# Editing a nanobody against an Azohydromonas JAB domain-containing protein

The target was a JAB domain-containing protein from Azohydromonas: MSYMDLCRLSAEQLEALVLDPPGPGCELKGSDPGLLRLLPCGDAERSSRLRQVLCAAHELLVRVAHQSVVGRQLLDEPARVRTFLRVHFTGSDRLTLLVVFLDSRMRVIAAENMFAGSTCQLTVYAREVVKRALELGCVAVFTAHNRPGSDDTTPAAGEVQGIHTVRAALARVDIQVLEHYVVAGMEVVSISQPALP

The starting nanobody, numbered sequentially along its chain: QVQLVESGGRLVQTGGSLRLSCAASGDTSGLKRVGWFRQAPGKEREFVAAILLEYDITYYADSVAGRFTISRDNAKNTVALQMNSLKPEDTAIYYCAASLDSVTAGGFDYWGQGTQVTVSS

Backbone model:
Amino acid sequence: MSYMDLCRLSAEQLEALVLDPPGPGCELKGSDPGLLRLLPCGDAERSSRLRQVLCAAHELLVRVAHQSVVGRQLLDEPARVRTFLRVHFTGSDRLTLLVVFLDSRMRVIAAENMFAGSTCQLTVYAREVVKRALELGCVAVFTAHNRPGSDDTTPAAGEVQGIHTVRAALARVDIQVLEHYVVAGMEVVSISQPALP
Amino acid sequence: QVQLVESGGRLVQTGGSLRLSCAASGDTSGLKRVGWFRQAPGKEREFVAAILLEYDITYYADSVAGRFTISRDNAKNTVALQMNSLKPEDTAIYYCAASLDSVTAGGFDYWGQGTQVTVSS
């Protein structure tokens, strides 16, 4: 029995998992099992096989969505950011912080999940966001997180606090968080929309 | 609501300069981005330049980078587009647009009526 880190597999390897998946004893890692919430209960072997296929297919879709934004400016197509975020988080069952790194022309350098897990605490990962931002030489970011299992786009207090912590940490190295989005269900909502003084 | 009015469009010679202005009126307190777009006859509207008001961050389409400069005057609620080294391909109707934070998914919330810029050979 082996574990696979789906995030480390090539597109060809992921395609092979979808088309000719391993036996039911192989566990898959790196993909969110949230897609499996939509499946009816079946026998354990059938459910395990569907889970493997759907997890690999989901990872492929996330890579396509990522490729659709890398190298693009934020304003070259108005709906692109919303579509990307919807696809990126659709079917995800884990609290995930996405950071999109931007160059001086507001082109996307990279879009990376910086936090995945069941915790609502973002402060633990602020140092890693800063480290990655400096490595990429970005000048600004936008960020997003999901609310797994909820259609409510109102973030919890801990989610808000974590976002502010990341924003403050990046500000110390002159990197601004231009927008933060909450993705819940099919909705994408900015929480940084206060009335300006 | 917000109303945007562009001004300054006119005929100029190749290599010349022109300054467009966008005046915002109404409840402007929620605006986070102001951008300039342009549309040449028979073509789709394309992005030109934008300013993120909270941070004074500016960015430009590749076709105008280094030639155009976007700036703002907070006291007058105006955003300007300084266009230098104009080329005939810059001929277009130029539109000012503004957005709120929640608009990235649907584009810009407010648009002006446009001002014509014509660059002769």
């Amino acid at each position: 029995m082996s574990y696979m880190d789906l995030c480390r597999l090539s597109a060809e390897q992921l395609e092979a998992l979808v088309l000719d998946p391993p036996g039911p004893g192989c566990e898959l890692k790196g993909s969110d099992p949230g897609l499996l919430r939509l499946l009816p209960c079946g026998d354990a072997e059938r459910s395990s096989r569907l889970r493997q296929v759907l997890c690999a297919a989901h990872e492929l879709l996330v890579r396509v969505a990522h490729q659709s934004v890398v190298g693009r400016q934020l304003l070259d197509e108005p709906a692109r950011v919303r579509t990307f975020l919807r696809v990126h988080f659709t079917g995800s069952d884990r609290l995930t912080l996405l950071v999109v790194f931007l160059d001086s022309r507001m082109r996307v350098i990279a879009a990376e999940n910086m936090f995945a897990g069941s915790t609502c605490q973002l402060t633990v990962y602020a140092r890693e966001v800063v480290k990655r931002a400096l490595e990429l030489g970005c000048v600004a970011v936008f960020t997003a997180h999901n609310r797994p299992g909820s259609d409510d786009t109102t973030p919890a207090a801990g989610e808000v606090q974590g976002i502010h912590t990341v924003r403050a940490a990046l500000a110390r190295v002159d990197i601004q968080v231009l927008e933060h989005y909450v993705v819940a269900g099919m909705e994408v909502v900015s929480i940084s929309q206060p009335a300006l003084p | 609501q917000v109303q945007l009015v562009e001004s300054g469009g006119r005929l100029v010679q190749t290599g010349g300069s022109l300054r467009l202005s966008c005046a915002a009126s109404g409840d402007t307190s929620g605006l986070k981005r102001v951008g300039w777009f342009r549309q040449a006859p028979g073509k789709e509207r394309e992005f030109v330049a934008a300013i993120l008001l909270e941070y004074d961050i500016t960015y430009y389409a590749d076709s105008v980078a280094g030639r155009f400069t976007i700036s703002r005057d907070n006291a007058k609620n105006t955003v300007a587009l300084q266009m230098n080294s104009l080329k005939p391909e810059d001929t277009a109707i130029y539109y000012c647009a503004a957005s709120l934070d929640s608009v990235t998914a649907g584009g810009f919330d407010y648009w002006g009526q446009g001002t014509q810029v014509t660059v002769s050979s």

Nothing here was measured; every structure and every effect on binding is a computed prediction.

## Y55H

The first candidate put histidine at the binder's Y55, a CDR2 residue that lay against target Q176 and L178 and hydrogen-bonded to the backbone of V177. Predicted binding was about on par with the starting design, which remained the incumbent. H55 kept the L178 contact and hydrogen-bonded to Q176 instead, so one polar interaction may have compensated for the other.

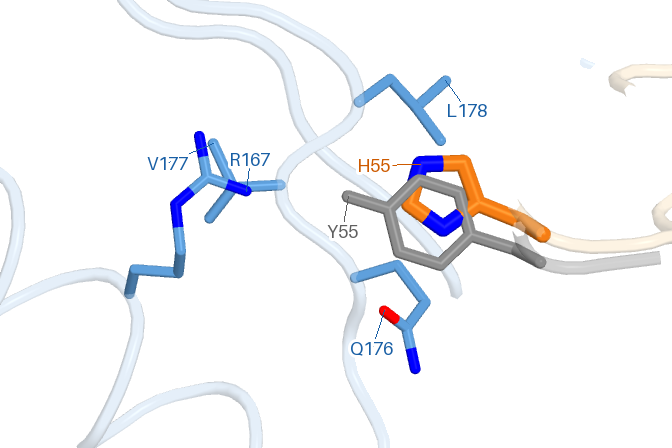
Y55H, with the old side chain gray, the new one orange, and target R167, Q176, V177 and L178 blue. Throughout, dashed lines are the polar contacts of just the one model drawn; the text goes by what most predictions agree on, which may be fewer bonds.

## Y59F

The binder's Y59, also in CDR2, rested on target L75, R105 and M106, and this edit removed only its hydroxyl. The Y59F form was predicted to grip the target far less tightly. No reliable bound arrangement emerged. The hydroxyl apparently mattered, although the tyrosine's packing contacts did not explain why.

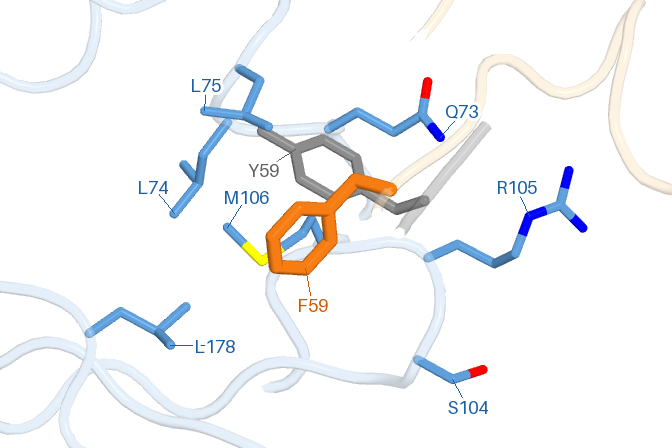
Y59F beside target Q73, L74, L75, R105 and M106.

## D101I

In CDR3, D101 pressed against target E179, putting like charges close together. Isoleucine replaced it with a branched hydrocarbon. The computed direction for binding was sharply downward, and the complex could not be modelled with confidence. Any relief from repulsion was presumably outweighed by losing something in aspartate's shape or polarity.

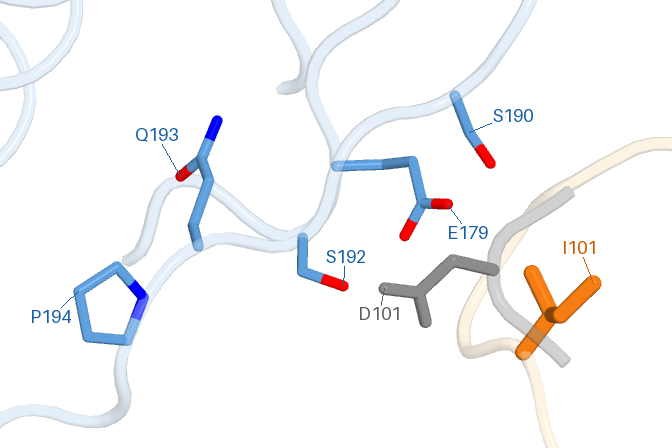
D101I near target E179, S190, S192, Q193 and P194.

## Y59L

Leucine was tried at binder position 59, removing the aromatic ring that met target L75, R105 and M106. Under Y59L, predicted affinity fell steeply, with no dependable pose to inspect. Together with the phenylalanine result, this suggested that hydrophobicity alone could not stand in for tyrosine.

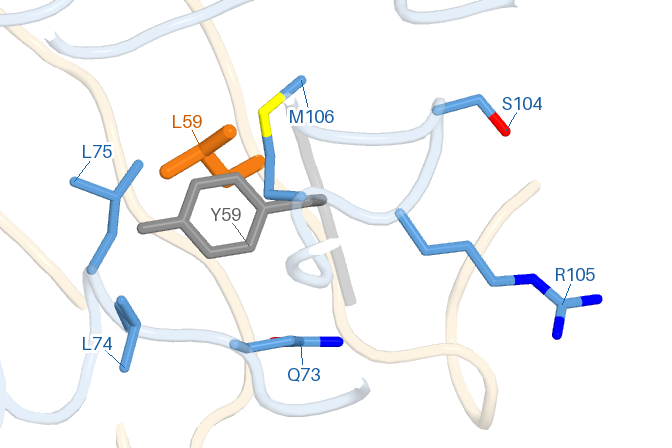
Y59L alongside target Q73, L74, L75, R105 and M106.

## L100I

The binder's L100, in CDR3, had no persistent contact with the target and was exchanged for its isomer, isoleucine. With L100I applied, binding was expected to weaken. I100 found no lasting partner either, so contacts did not explain the loss; branching nearer the backbone may have altered the loop's preferred shape.

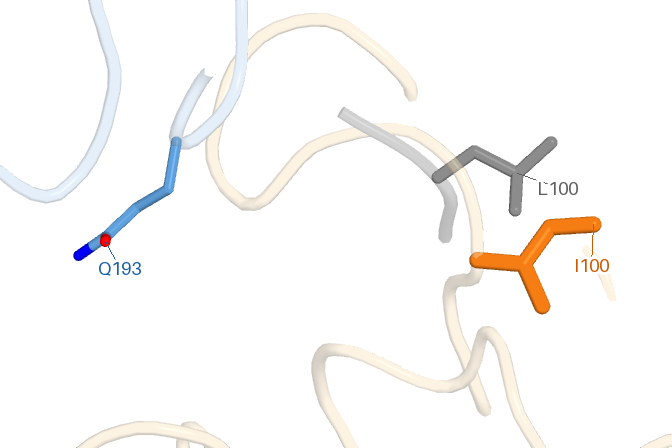
L100I with target Q193.

## R33Y

R33 in CDR1 only grazed target L75, and this candidate traded its flexible, charged side chain for tyrosine. Following R33Y, predicted binding was greatly reduced. The nanobody could no longer be placed reliably. Perhaps the rigid ring fitted poorly, or arginine's charge had been useful near the acidic groups at the interface.

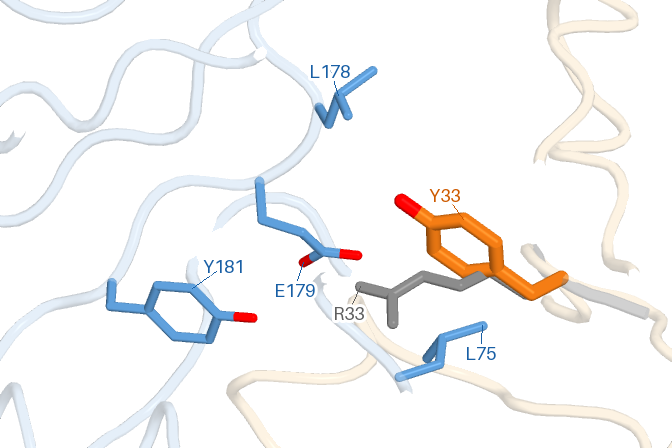
R33Y overlaid on the incumbent's pose, with target L75, L178, E179 and Y181.

## S102W

Tryptophan replaced S102, a small CDR3 residue with no consistent target contact. The resulting binder was predicted to be far looser than the incumbent. Its position on the target was uncertain, but a plausible reading is that the bound loop had no room for an indole ring.

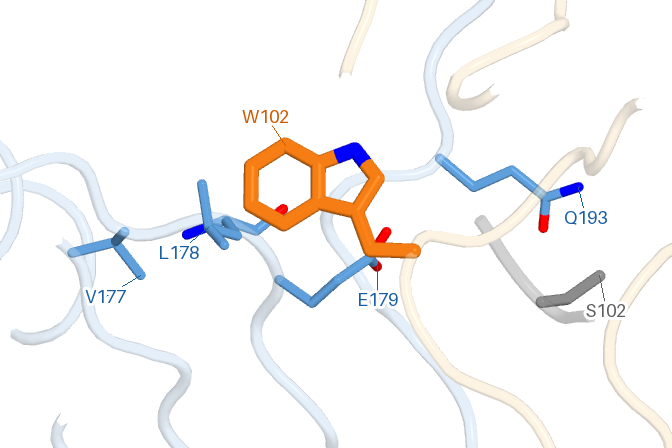
S102W overlaid on the incumbent's pose, with target V177, L178, E179 and Q193.

## D101N

Asparagine neutralized the binder's D101, next to target E179, while keeping nearly the same size. The D101N form had a much weaker computed grip and gave no trustworthy pose. Since both isoleucine and this close mimic fared badly, the carboxylate itself probably contributed something, perhaps by organizing CDR3.

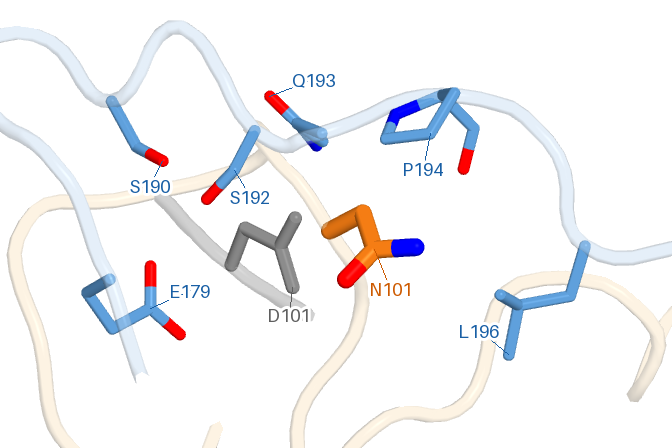
D101N overlaid on the incumbent's pose, with target E179, S190, S192 and Q193.

## G30D

This edit added an acidic side chain at G30, a CDR1 position that did not steadily engage the target. Predicted binding showed no clear change, and the incumbent stayed. D30 likewise made no lasting contact. Elsewhere, binder I57 lost its packing against target M106, apparently at little cost.

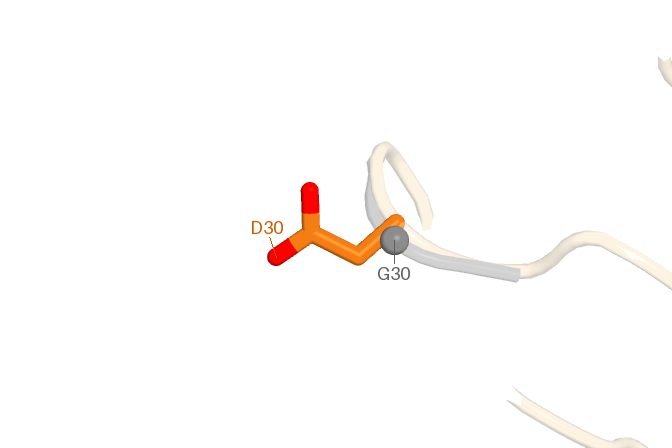
G30D, with no target residue close enough to be drawn.

## F108I

F108, toward the end of CDR3, leaned on target L75 and was trimmed to isoleucine. Under F108I, predicted affinity moved upward, and this candidate became the incumbent. I108 packed against target P78 instead, while binder D101 gained contact with target Y181. The smaller, still nonpolar side chain may have let the loop settle more comfortably.

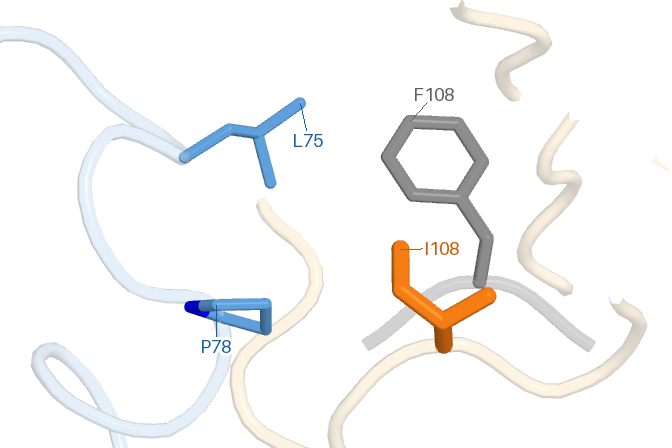
F108I with target L75 and P78.

## T104G

In the F108I incumbent, T104 of CDR3 sat against target L75; glycine removed its side chain altogether. With T104G applied, the modelled interaction strengthened, and F108I+T104G was carried forward. G104 only brushed target Y181, hardly enough to explain the gain. More likely, reduced bulk or greater backbone freedom helped neighboring residues approach the target.

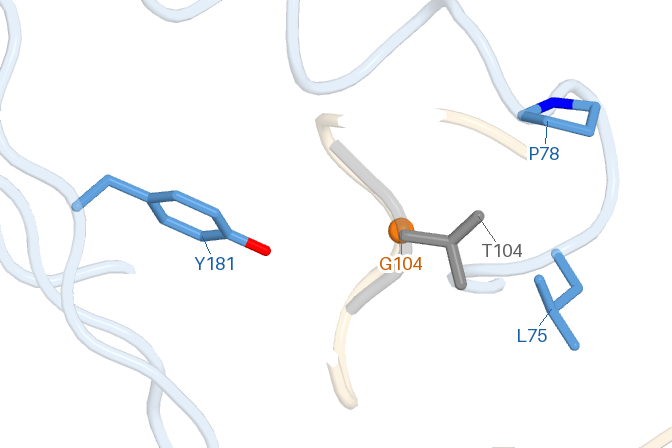
T104G with target L75, P78 and Y181.

## D101Y

By now the binder's D101 packed against target E179 and Y181 and hydrogen-bonded to the latter, with the like charges still close. Following its replacement by tyrosine, predicted binding was severely reduced, and no convincing complex formed. Aliphatic, amide and aromatic replacements had all fared badly, pointing to a need for a small, charged residue here.

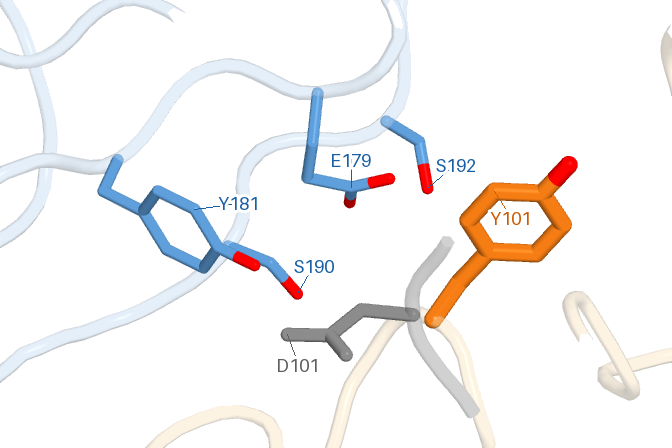
D101Y overlaid on the incumbent's pose, with target E179, Y181, S190 and S192.

## I108F

In the incumbent, I108 made only glancing contact with target L75. This candidate restored phenylalanine while keeping G104, and was predicted to bind more loosely. F108 again packed on L75, and binder F47 picked up target Q73, so added contacts did not guarantee improvement. Isoleucine was preferred with either residue at 104, possibly because it let CDR3 sit better.

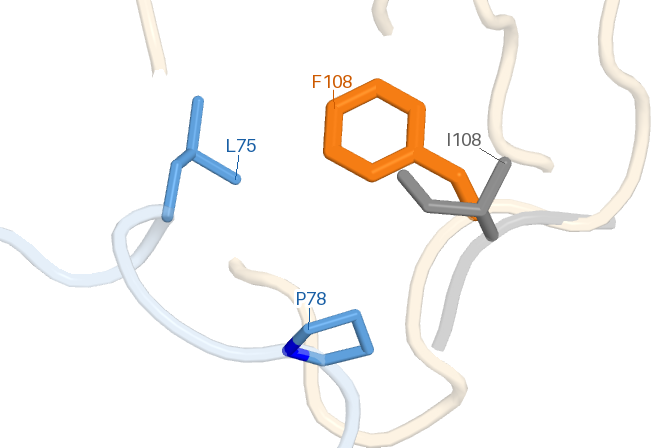
I108F with target L75 and P78.

## L52A

L52 in CDR2 met target L178, leucine against leucine, and alanine cut it back to a methyl group. The L52A form was predicted to hold the target far less tightly. No pose was well defined, but alanine was probably too short to preserve that hydrophobic contact.

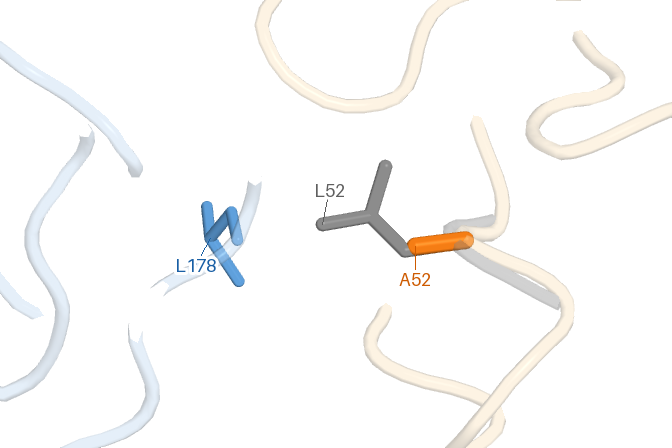
L52A overlaid on the incumbent's pose, with target L178.

## L52D

Aspartate was then put in place of the same binder leucine, opposite target L178. The predicted effect on binding was steeply downward, again without a credible pose. Burying a carboxylate against leucine is costly, and both edits here were consistent with a need for substantial nonpolar surface.

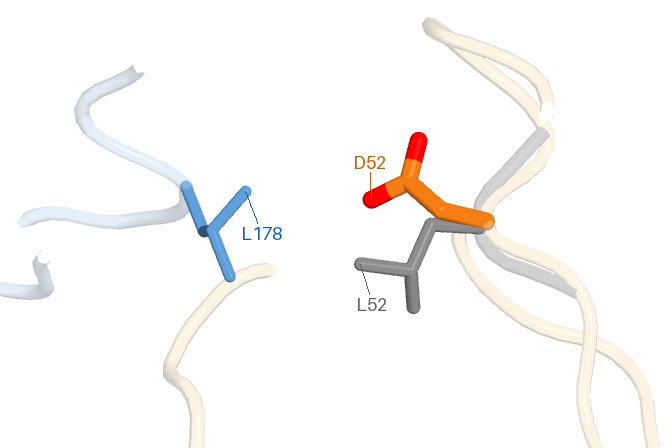
L52D overlaid on the incumbent's pose, with target L178.

## G107W

G107 in CDR3 lightly touched target P78 and was enlarged to tryptophan. Under G107W, computed affinity moved downward. The indole found no stable target contact, although binder S102 gained a hydrogen bond to target E179. The loop may have lost useful flexibility without gaining packing in return.

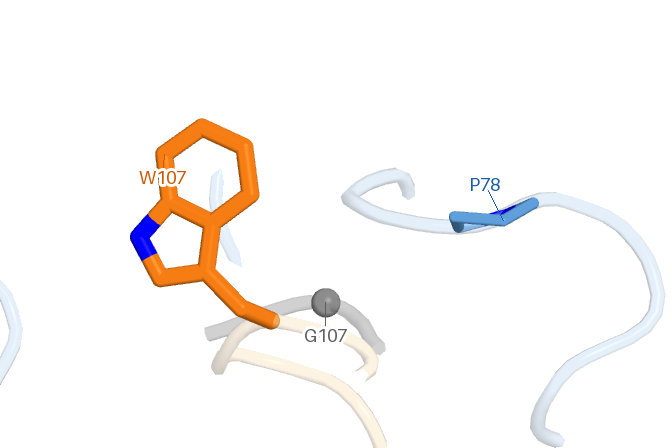
G107W with target P78.

## F108I+T104G and what this target wants

The best design overall was F108I+T104G, predicted to bind far better than the start, with a confidently modelled interface.

Its sequence was: QVQLVESGGRLVQTGGSLRLSCAASGDTSGLKRVGWFRQAPGKEREFVAAILLEYDITYYADSVAGRFTISRDNAKNTVALQMNSLKPEDTAIYYCAASLDSVGAGGIDYWGQGTQVTVSS

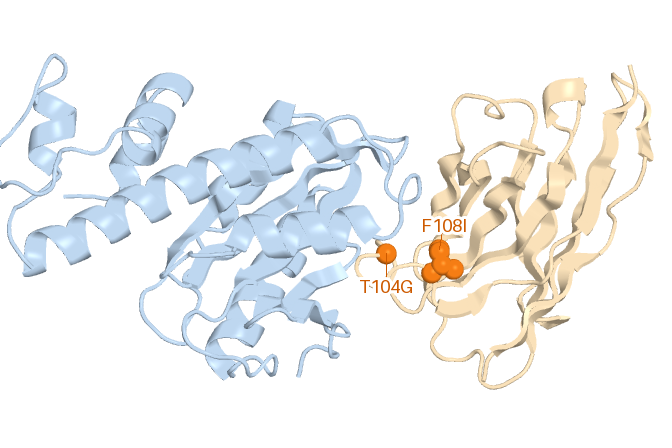
The whole final complex, with the target pale blue, the binder pale orange and the edits F108I+T104G as orange spheres.

In that model, CDR3 covered a largely hydrophobic patch. Binder V103 nestled among target L74, V81, F142, L178, E179 and Y181, while binder A105 met V81, R82 and Y181. The backbones of S102 and A105 hydrogen-bonded to target E179 and Y181, respectively. Binder R33, F37 and F47 gathered around target L75, and binder Y59 lay on L74, R105 and M106. Salt bridges joined binder K32 to target E179 and binder D62 to target R105 and R107. Positions 32, 37, 47, 62, 103 and 105 were never edited, so their importance rests on the model's contacts alone.

The predictions favor a binder that keeps this nonpolar coverage and charge pairing, with leucine at 52 against target L178, tyrosine at 59, arginine at 33 and aspartate at 101, despite its acidic neighbor on the target. Position 55 accepted either tyrosine or histidine, both rings able to hydrogen-bond. In CDR3, the predictions favor leucine at 100, glycine at 104 and isoleucine over phenylalanine at 108. They argue against shrinking or charging L52, removing the Y59 hydroxyl, neutralizing D101, or putting bulky aromatics at 33, 102 or 107.